# Fitting a nanobody to an integron gene cassette protein

The site on this bacterial integron gene cassette protein poses a mixed chemical problem. A strand offers polar backbone groups, while the neighbouring helical surface and the end of the chain present nonpolar side chains. A binder has to cover the oily parts without leaving polar groups stripped of water and partners.

Target sequence: MRNLYTKSLEADIRQACNAAGASEPERNRDGILETTLADGETTVVIVPDEALRLVFKQDGKVTGTAALTGHMASPVMIALLLENANI

Starting nanobody sequence: QVQLAESGGGLVQPGGSLRLSCSASGGFSRLDTLGWYRQAPGKQRELVASIRNDRSGITNYADSVKGRFTISRDNVEKRVYLEMNNLKPEDTAVYYCNAERFFIEYWGQGTQVTVSS

All structures and outcomes here are computed predictions, not measurements, and real binding may differ. Residues are numbered sequentially along each chain, not by an antibody scheme, and belong to the binder unless marked as the target's. Each variant is made from the running best and compared with it.

## CDR3 between strand and helix

Problem: Arg101 hydrogen-bonds to target Asn84 and rests against target Ile87, while Tyr106 grazes target Thr63, Gly64, Asn84 and Ala85. How does R101Q+Y106H fare?

Solution: It scores below the starting design. No reliable binding arrangement is predicted, so contacts cannot show which substitution is responsible.

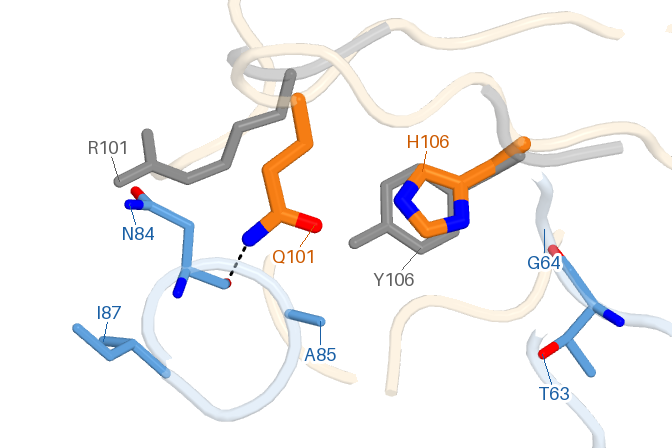
R101Q+Y106H near target Thr63, Gly64, Asn84, Ala85 and Ile87, with old side chains gray, new ones orange and target residues blue. Each close-up shows one of several predicted models, with close polar atoms joined by dashes; only those that persist from model to model count as bonds in the text.

Problem: Phe103 lies against target Leu68, Met72 and Met77. What does F103L do?

Solution: It scores above the starting design and becomes the running best. Leu103 only brushes those residues and target Thr65, Ala66 and Leu81, while framework Gln1 gains a hydrogen bond to target Thr63. A smaller nonpolar side chain may let the loop settle more comfortably.

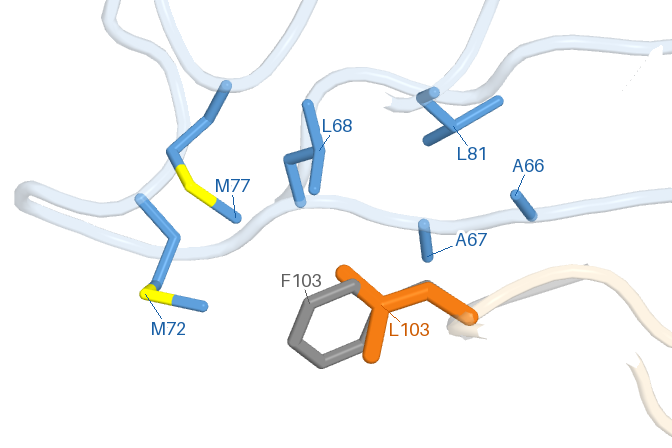
F103L beside target Leu68, Met72, Met77 and Leu81.

Problem: Tyr106 now rests on target Gly64. What follows when Y106F removes its hydroxyl?

Solution: The variant scores about level and is not kept. Phe106 skims target Thr63 and Gly64, Ile104 reaches target Asn84, and Gln1 hydrogen-bonds to target Thr42. The hydroxyl seems dispensable here.

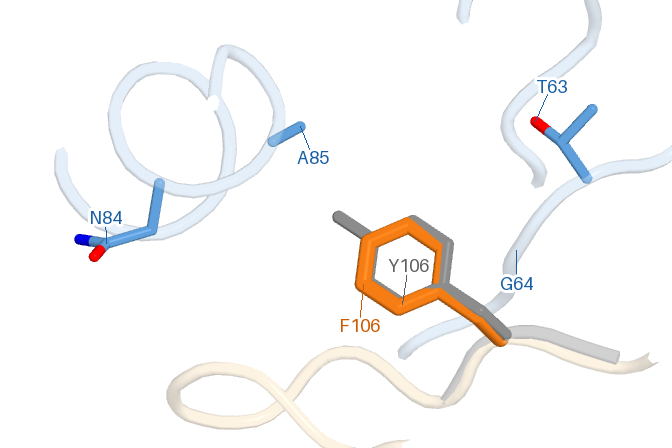
Y106F near target Thr63, Gly64, Asn84 and Ala85.

Problem: Arg101 contacts target Asn84 and Ile87, and Glu105 forms a backbone-to-backbone hydrogen bond with target Thr65. How does R101K+E105D compare?

Solution: It scores about even, leaving the running best unchanged. Lys101 only grazes target Asn84, and Gln1 and Val2 lose contacts, but Trp107 gains a hydrogen bond to target Thr65. Asp105 keeps the backbone bond, which may explain why a shorter side chain is tolerated.

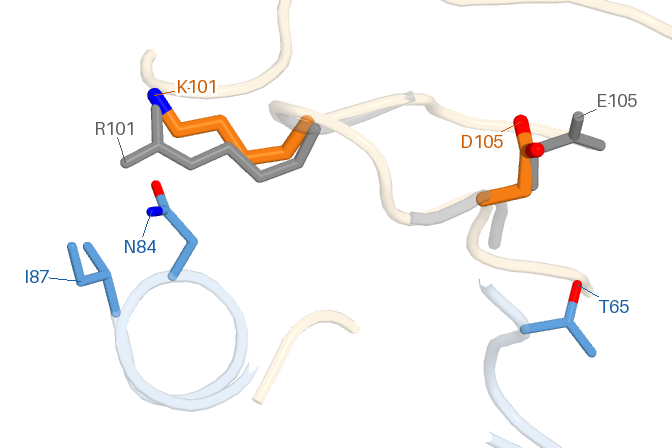
R101K+E105D with target Thr65, Asn84 and Ile87.

## CDR3 and neighbouring CDR1

Problem: Arg30 in CDR1 touches target Ile87, Ile104 sits against target Phe56, Leu81 and Ala85, and Tyr106 meets target Gly64. What comes of R30Y+I104T+Y106Q?

Solution: This scores far below the running best, with no dependable placement on the target. Polar threonine plausibly suits the oily patch poorly, though its effect is not isolated.

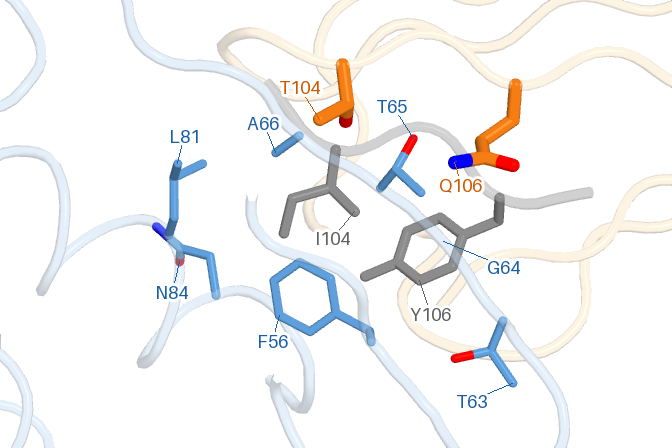
I104T+Y106Q near target Phe56, Gly64 and Leu81.

Problem: Arg101 contacts target Asn84 and Ile87, Leu103 skims the surface around target Met77, and Tyr106 rests on target Gly64. Where does R101S+L103D+Y106L land?

Solution: It scores far below, and the predicted complex is uncertain. A charged aspartate beside nonpolar residues is one possible cost, and losing the arginine is another.

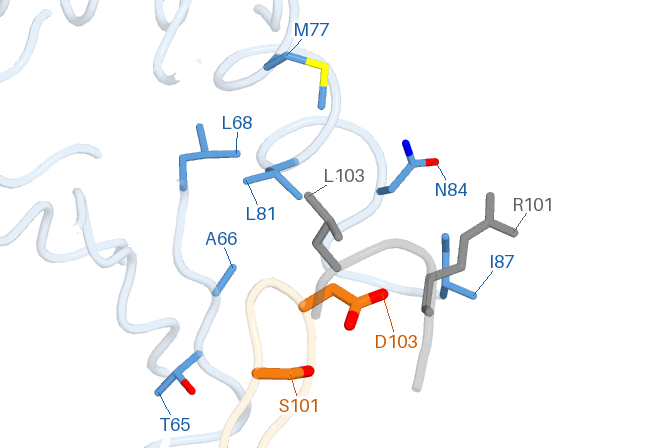
R101S+L103D near target Leu68, Met77, Asn84 and Ile87.

Problem: Gly26 grazes target Ile87, Arg101 contacts target Asn84 and Ile87, and Ile104 meets target Phe56, Leu81 and Ala85. What about G26L+R101G+I104L?

Solution: The variant scores far below the running best and finds no convincing fit. Removing one glycine and adding another may alter both loops, but the causes cannot be separated.

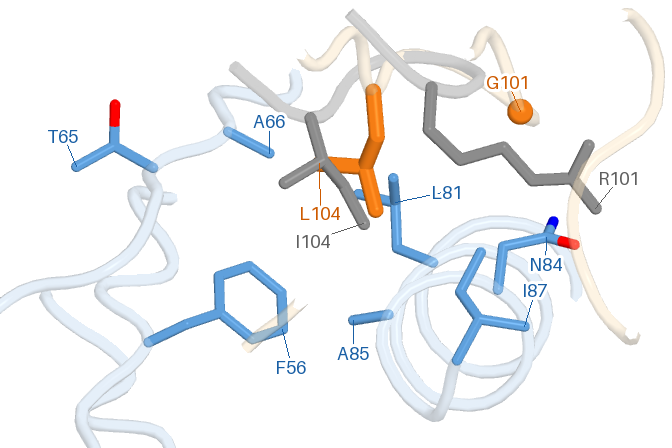
R101G+I104L beside target Phe56, Leu81, Asn84 and Ile87.

Problem: I104V trims one carbon from the side chain facing target Phe56, Leu81 and Ala85. What happens?

Solution: This substitution alone scores far below, leaving no trustworthy arrangement. Valine is still nonpolar and branched, so the patch probably needs isoleucine's extra reach.

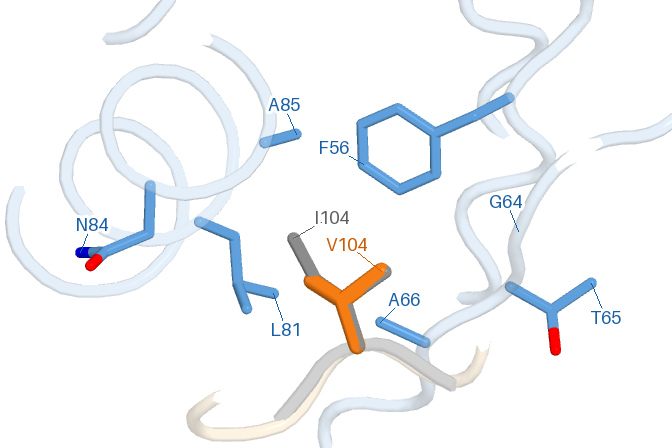
I104V against target Phe56, Leu81 and Ala85.

Problem: Leu31 and Glu100 have no steady target contact, and Glu105 pairs with the backbone of target Thr65. How does L31F+E100Q+E105D fare?

Solution: It scores above the running best, and all three substitutions carry forward. Phe31 lies against target Ile87, Gln100 makes no steady contact, and Asp105 keeps the backbone pairing. Gln1 trades its hydrogen bond to target Thr63 for bonds to target Glu41 and Gln58, and Tyr106 bonds to the backbone of target Ala85. Gln3 and Arg101 lose their hydrogen bonds. The added nonpolar contact may help, but no single substitution can be credited.

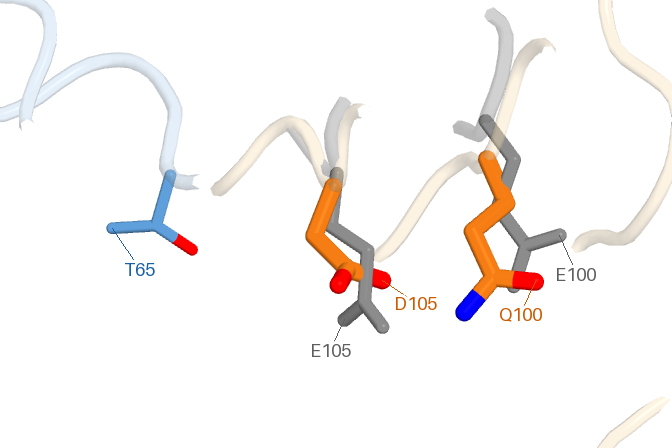
E100Q+E105D with target Thr65.

Problem: Phe31 and Arg101 both touch target Ile87, and Leu103 now rests on target Leu81. What does F31Y+R101P+L103I do?

Solution: It scores far below the running best, without a reliable docking position. Proline restricts the backbone and could distort CDR3, although the other substitutions may contribute.

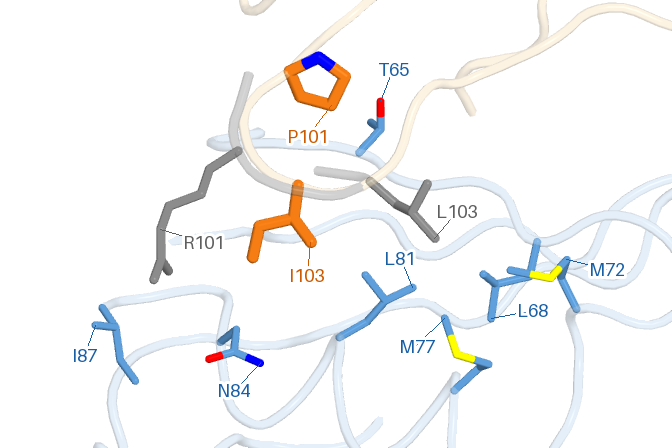
R101P+L103I near target Met77, Leu81, Asn84 and Ile87.

Problem: Ile104 covers target Phe56, Leu81 and Ala85, while Asp105 pairs with target Thr65. How does I104S+D105L compare?

Solution: The pair scores far below, and its placement is unresolved. Small, polar serine probably leaves the nonpolar patch unfilled, consistent with the valine result.

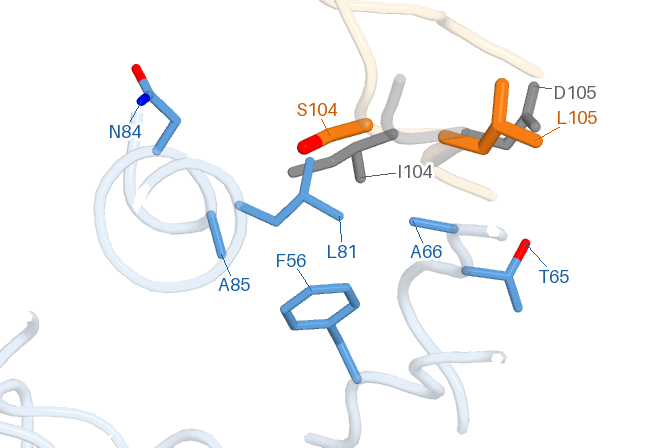
I104S+D105L laid onto the earlier design's pose, near target Phe56, Thr65, Leu81 and Ala85.

## The target's C-terminus and the binder's outlying positions

Problem: Arg30 lies against target Ile87 and hydrogen-bonds to its backbone. What follows from R30F?

Solution: It scores below the running best. Phe30 still touches target Ile87 but cannot form the hydrogen bond, and Tyr106 loses its bond to target Ala85. The bulky ring may disturb the local fit, so the missing bonds need not be the cause.

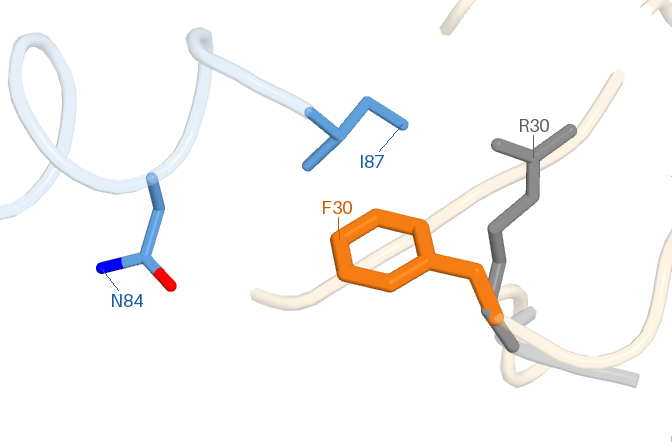
R30F beside target Asn84 and Ile87.

Problem: Arg55 in CDR2 has no steady target contact. Tyr106 hydrogen-bonds to the backbone of target Asn84 and Ala85 and touches target Ile87. Where does R55G+Y106F land?

Solution: It scores far above the running best and replaces it. Phe106 settles on target Ala85, Phe102 gains contact with target Met77, and Ile104 with target Asn84, while Val2 and Phe31 leave target Ile87. Gly55 makes no steady contact. CDR3 may sit better against the helix, but Y106F alone is neutral in an earlier background, so the gain could reflect R55G, the changed surroundings, or both.

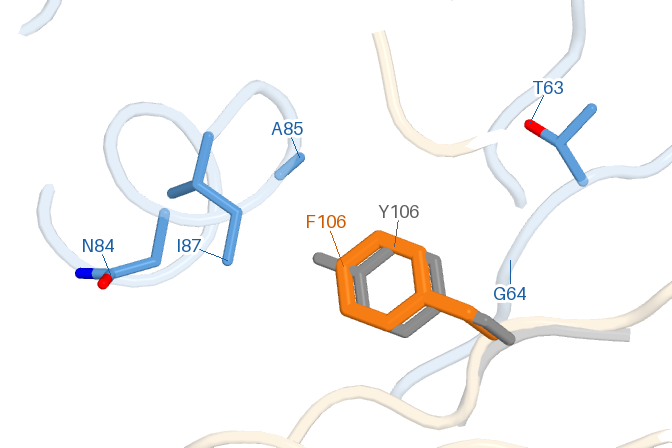
Y106F near target Asn84, Ala85 and Ile87.

Problem: Asp32 in CDR1 has no lasting contact with the target. What happens when D32N removes its charge?

Solution: The variant scores about level and is set aside. Asn32 also stays out of the interface, which probably explains the indifference.

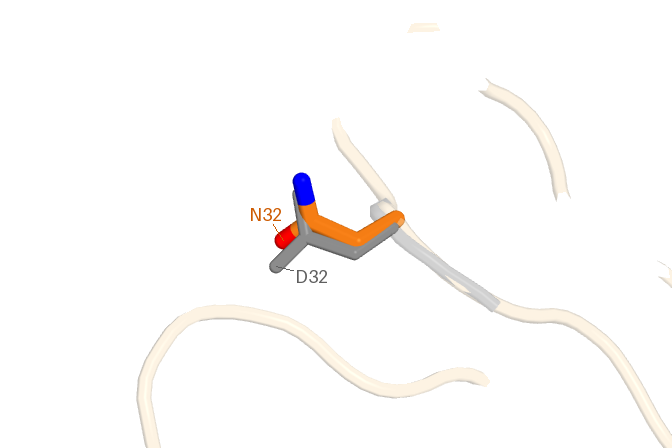
D32N, with no target residue close enough to draw.

Problem: Arg30 still touches target Ile87 and bonds to its backbone. How does R30I fare?

Solution: It scores about the same, so arginine stays. Ile30 keeps the nonpolar contact with target Ile87, and Val2 regains its own. The hydrogen bond appears replaceable, perhaps offset by this packing.

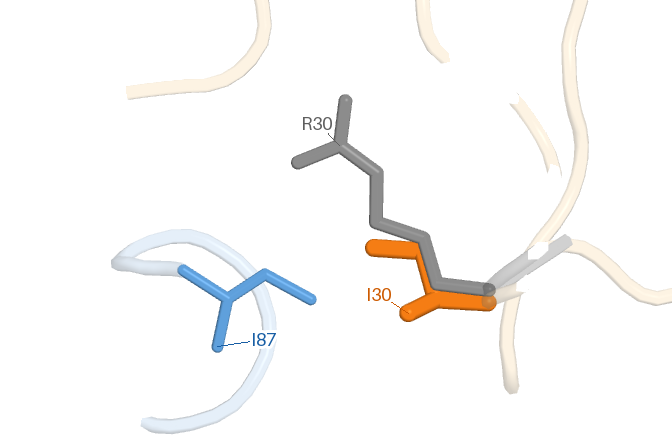
R30I beside target Ile87.

Problem: Arg30 and Arg101 both touch target Ile87, hydrogen-bonding to its backbone and to target Asn84 respectively. What does R30S+R101Y do?

Solution: It scores far below the running best, and no credible complex emerges. Replacing both long, flexible side chains may remove too much support around the target's chain end.

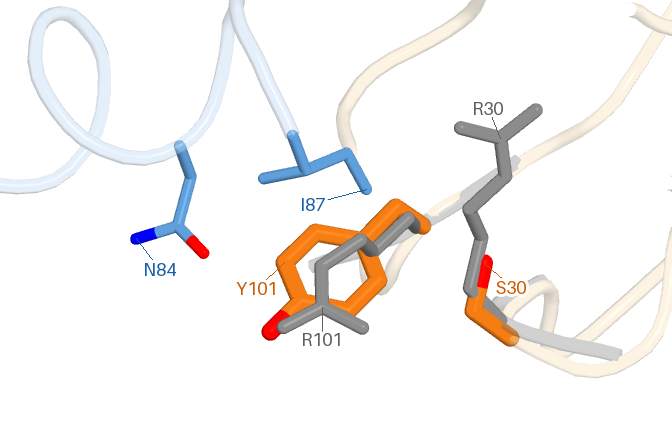
R30S+R101Y laid onto the earlier design's pose, near target Asn84 and Ile87.

## The helical face

Problem: Phe102 spreads over target Met77, Leu80 and Leu81. How does F102L compare?

Solution: Leucine scores below phenylalanine here. Leu102 rests on target Asn84 instead, suggesting that the broad ring spans the nonpolar helix surface better.

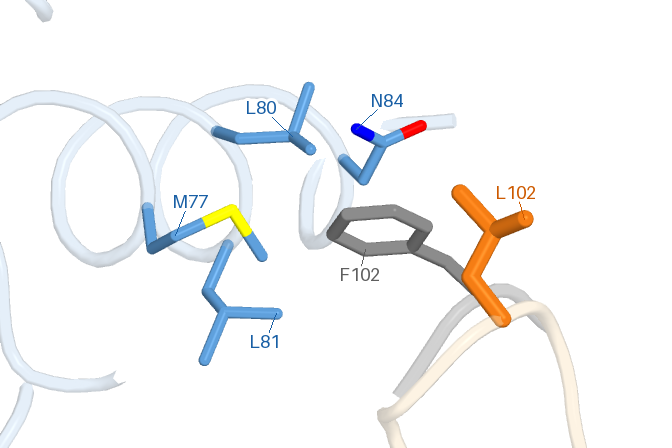
F102L with target Met77, Leu80, Leu81 and Asn84.

Problem: Leu103 touches target Leu81, Asp105 pairs with target Thr65, and Phe106 rests on target Ala85. What comes of L103M+D105H+F106L?

Solution: The variant scores far below the running best. Met103 shifts to target Leu68, His105 keeps the backbone bond, and Leu106 only skims target Thr63 and Gly64. Val2 and Phe31 regain target Ile87, but Ile104 loses target Phe56. Peripheral gains seem unable to offset a loosened centre.

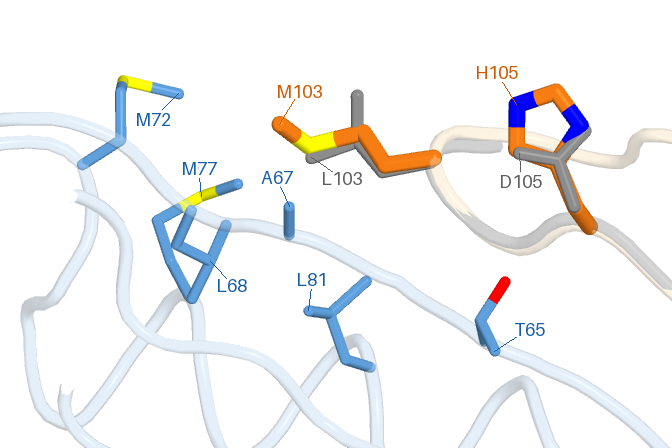
L103M+D105H near target Thr65, Leu68 and Leu81.

Problem: Ile104 contacts target Phe56, Leu81, Asn84 and Ala85. What happens when I104L moves its branch point?

Solution: It scores below the running best. Leu104 keeps the other contacts but loses target Ala85, while Gln1 stops packing against target Gln58 and hydrogen-bonds to target Thr63. Since the two side chains are isomers, shape probably matters as well as size.

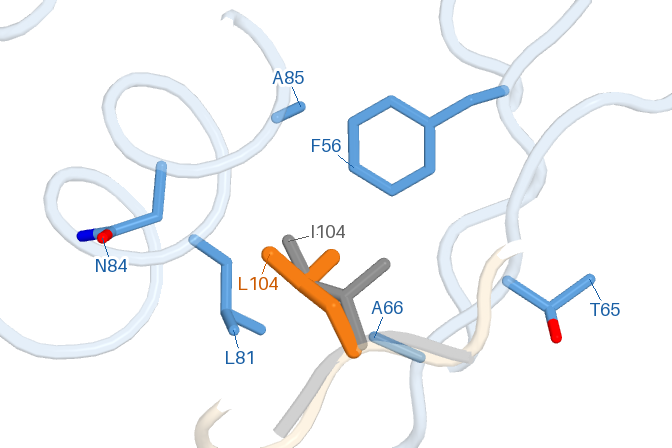
I104L against target Phe56, Leu81, Asn84 and Ala85.

## What this target wants from a binder

The overall best design carries L31F+R55G+E100Q+F103L+E105D+Y106F. It scores far above the starting design, and its interface is predicted with confidence.

Final sequence: QVQLAESGGGLVQPGGSLRLSCSASGGFSRFDTLGWYRQAPGKQRELVASIRNDGSGITNYADSVKGRFTISRDNVEKRVYLEMNNLKPEDTAVYYCNAQRFLIDFWGQGTQVTVSS

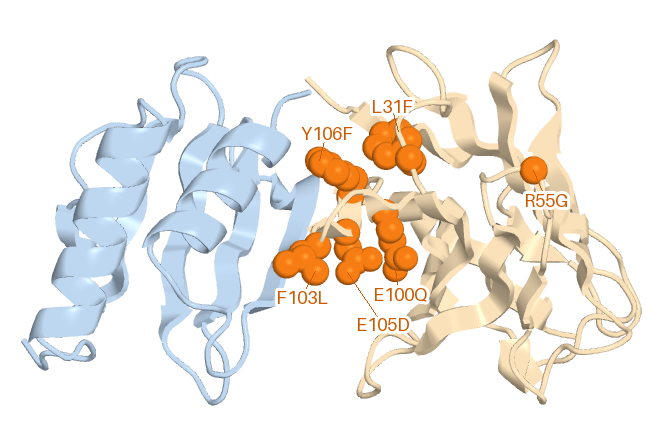
The whole final complex, with the target pale blue, the binder pale orange and side chains that differ from the start as orange spheres.

The predictions favor a CDR3 that lays closely fitted nonpolar side chains against the helix while its backbone pairs with the strand. Isoleucine is preferred at 104, against target Phe56, Leu81 and Ala85. Position 102 favors phenylalanine over leucine, whereas 103 favors the reverse. Phenylalanine suits 106, though its separate benefit is unproven.

Along the strand, Asp105 and Trp107 pair with target Thr65 and Thr63 through their backbones, and either acidic residue appears acceptable at 105. At the chain end, Arg30 and Arg101 combine packing on target Ile87 with hydrogen bonds. Isoleucine is tolerated at 30, as is lysine at 101 alongside E105D.

The predictions disfavor shortening or reshaping Ile104, replacing the ring at 102 with leucine, and placing phenylalanine at 30. Polar residues at 103 or 104 and uncharged ones at 101 also look best avoided, though that evidence comes only from combined substitutions.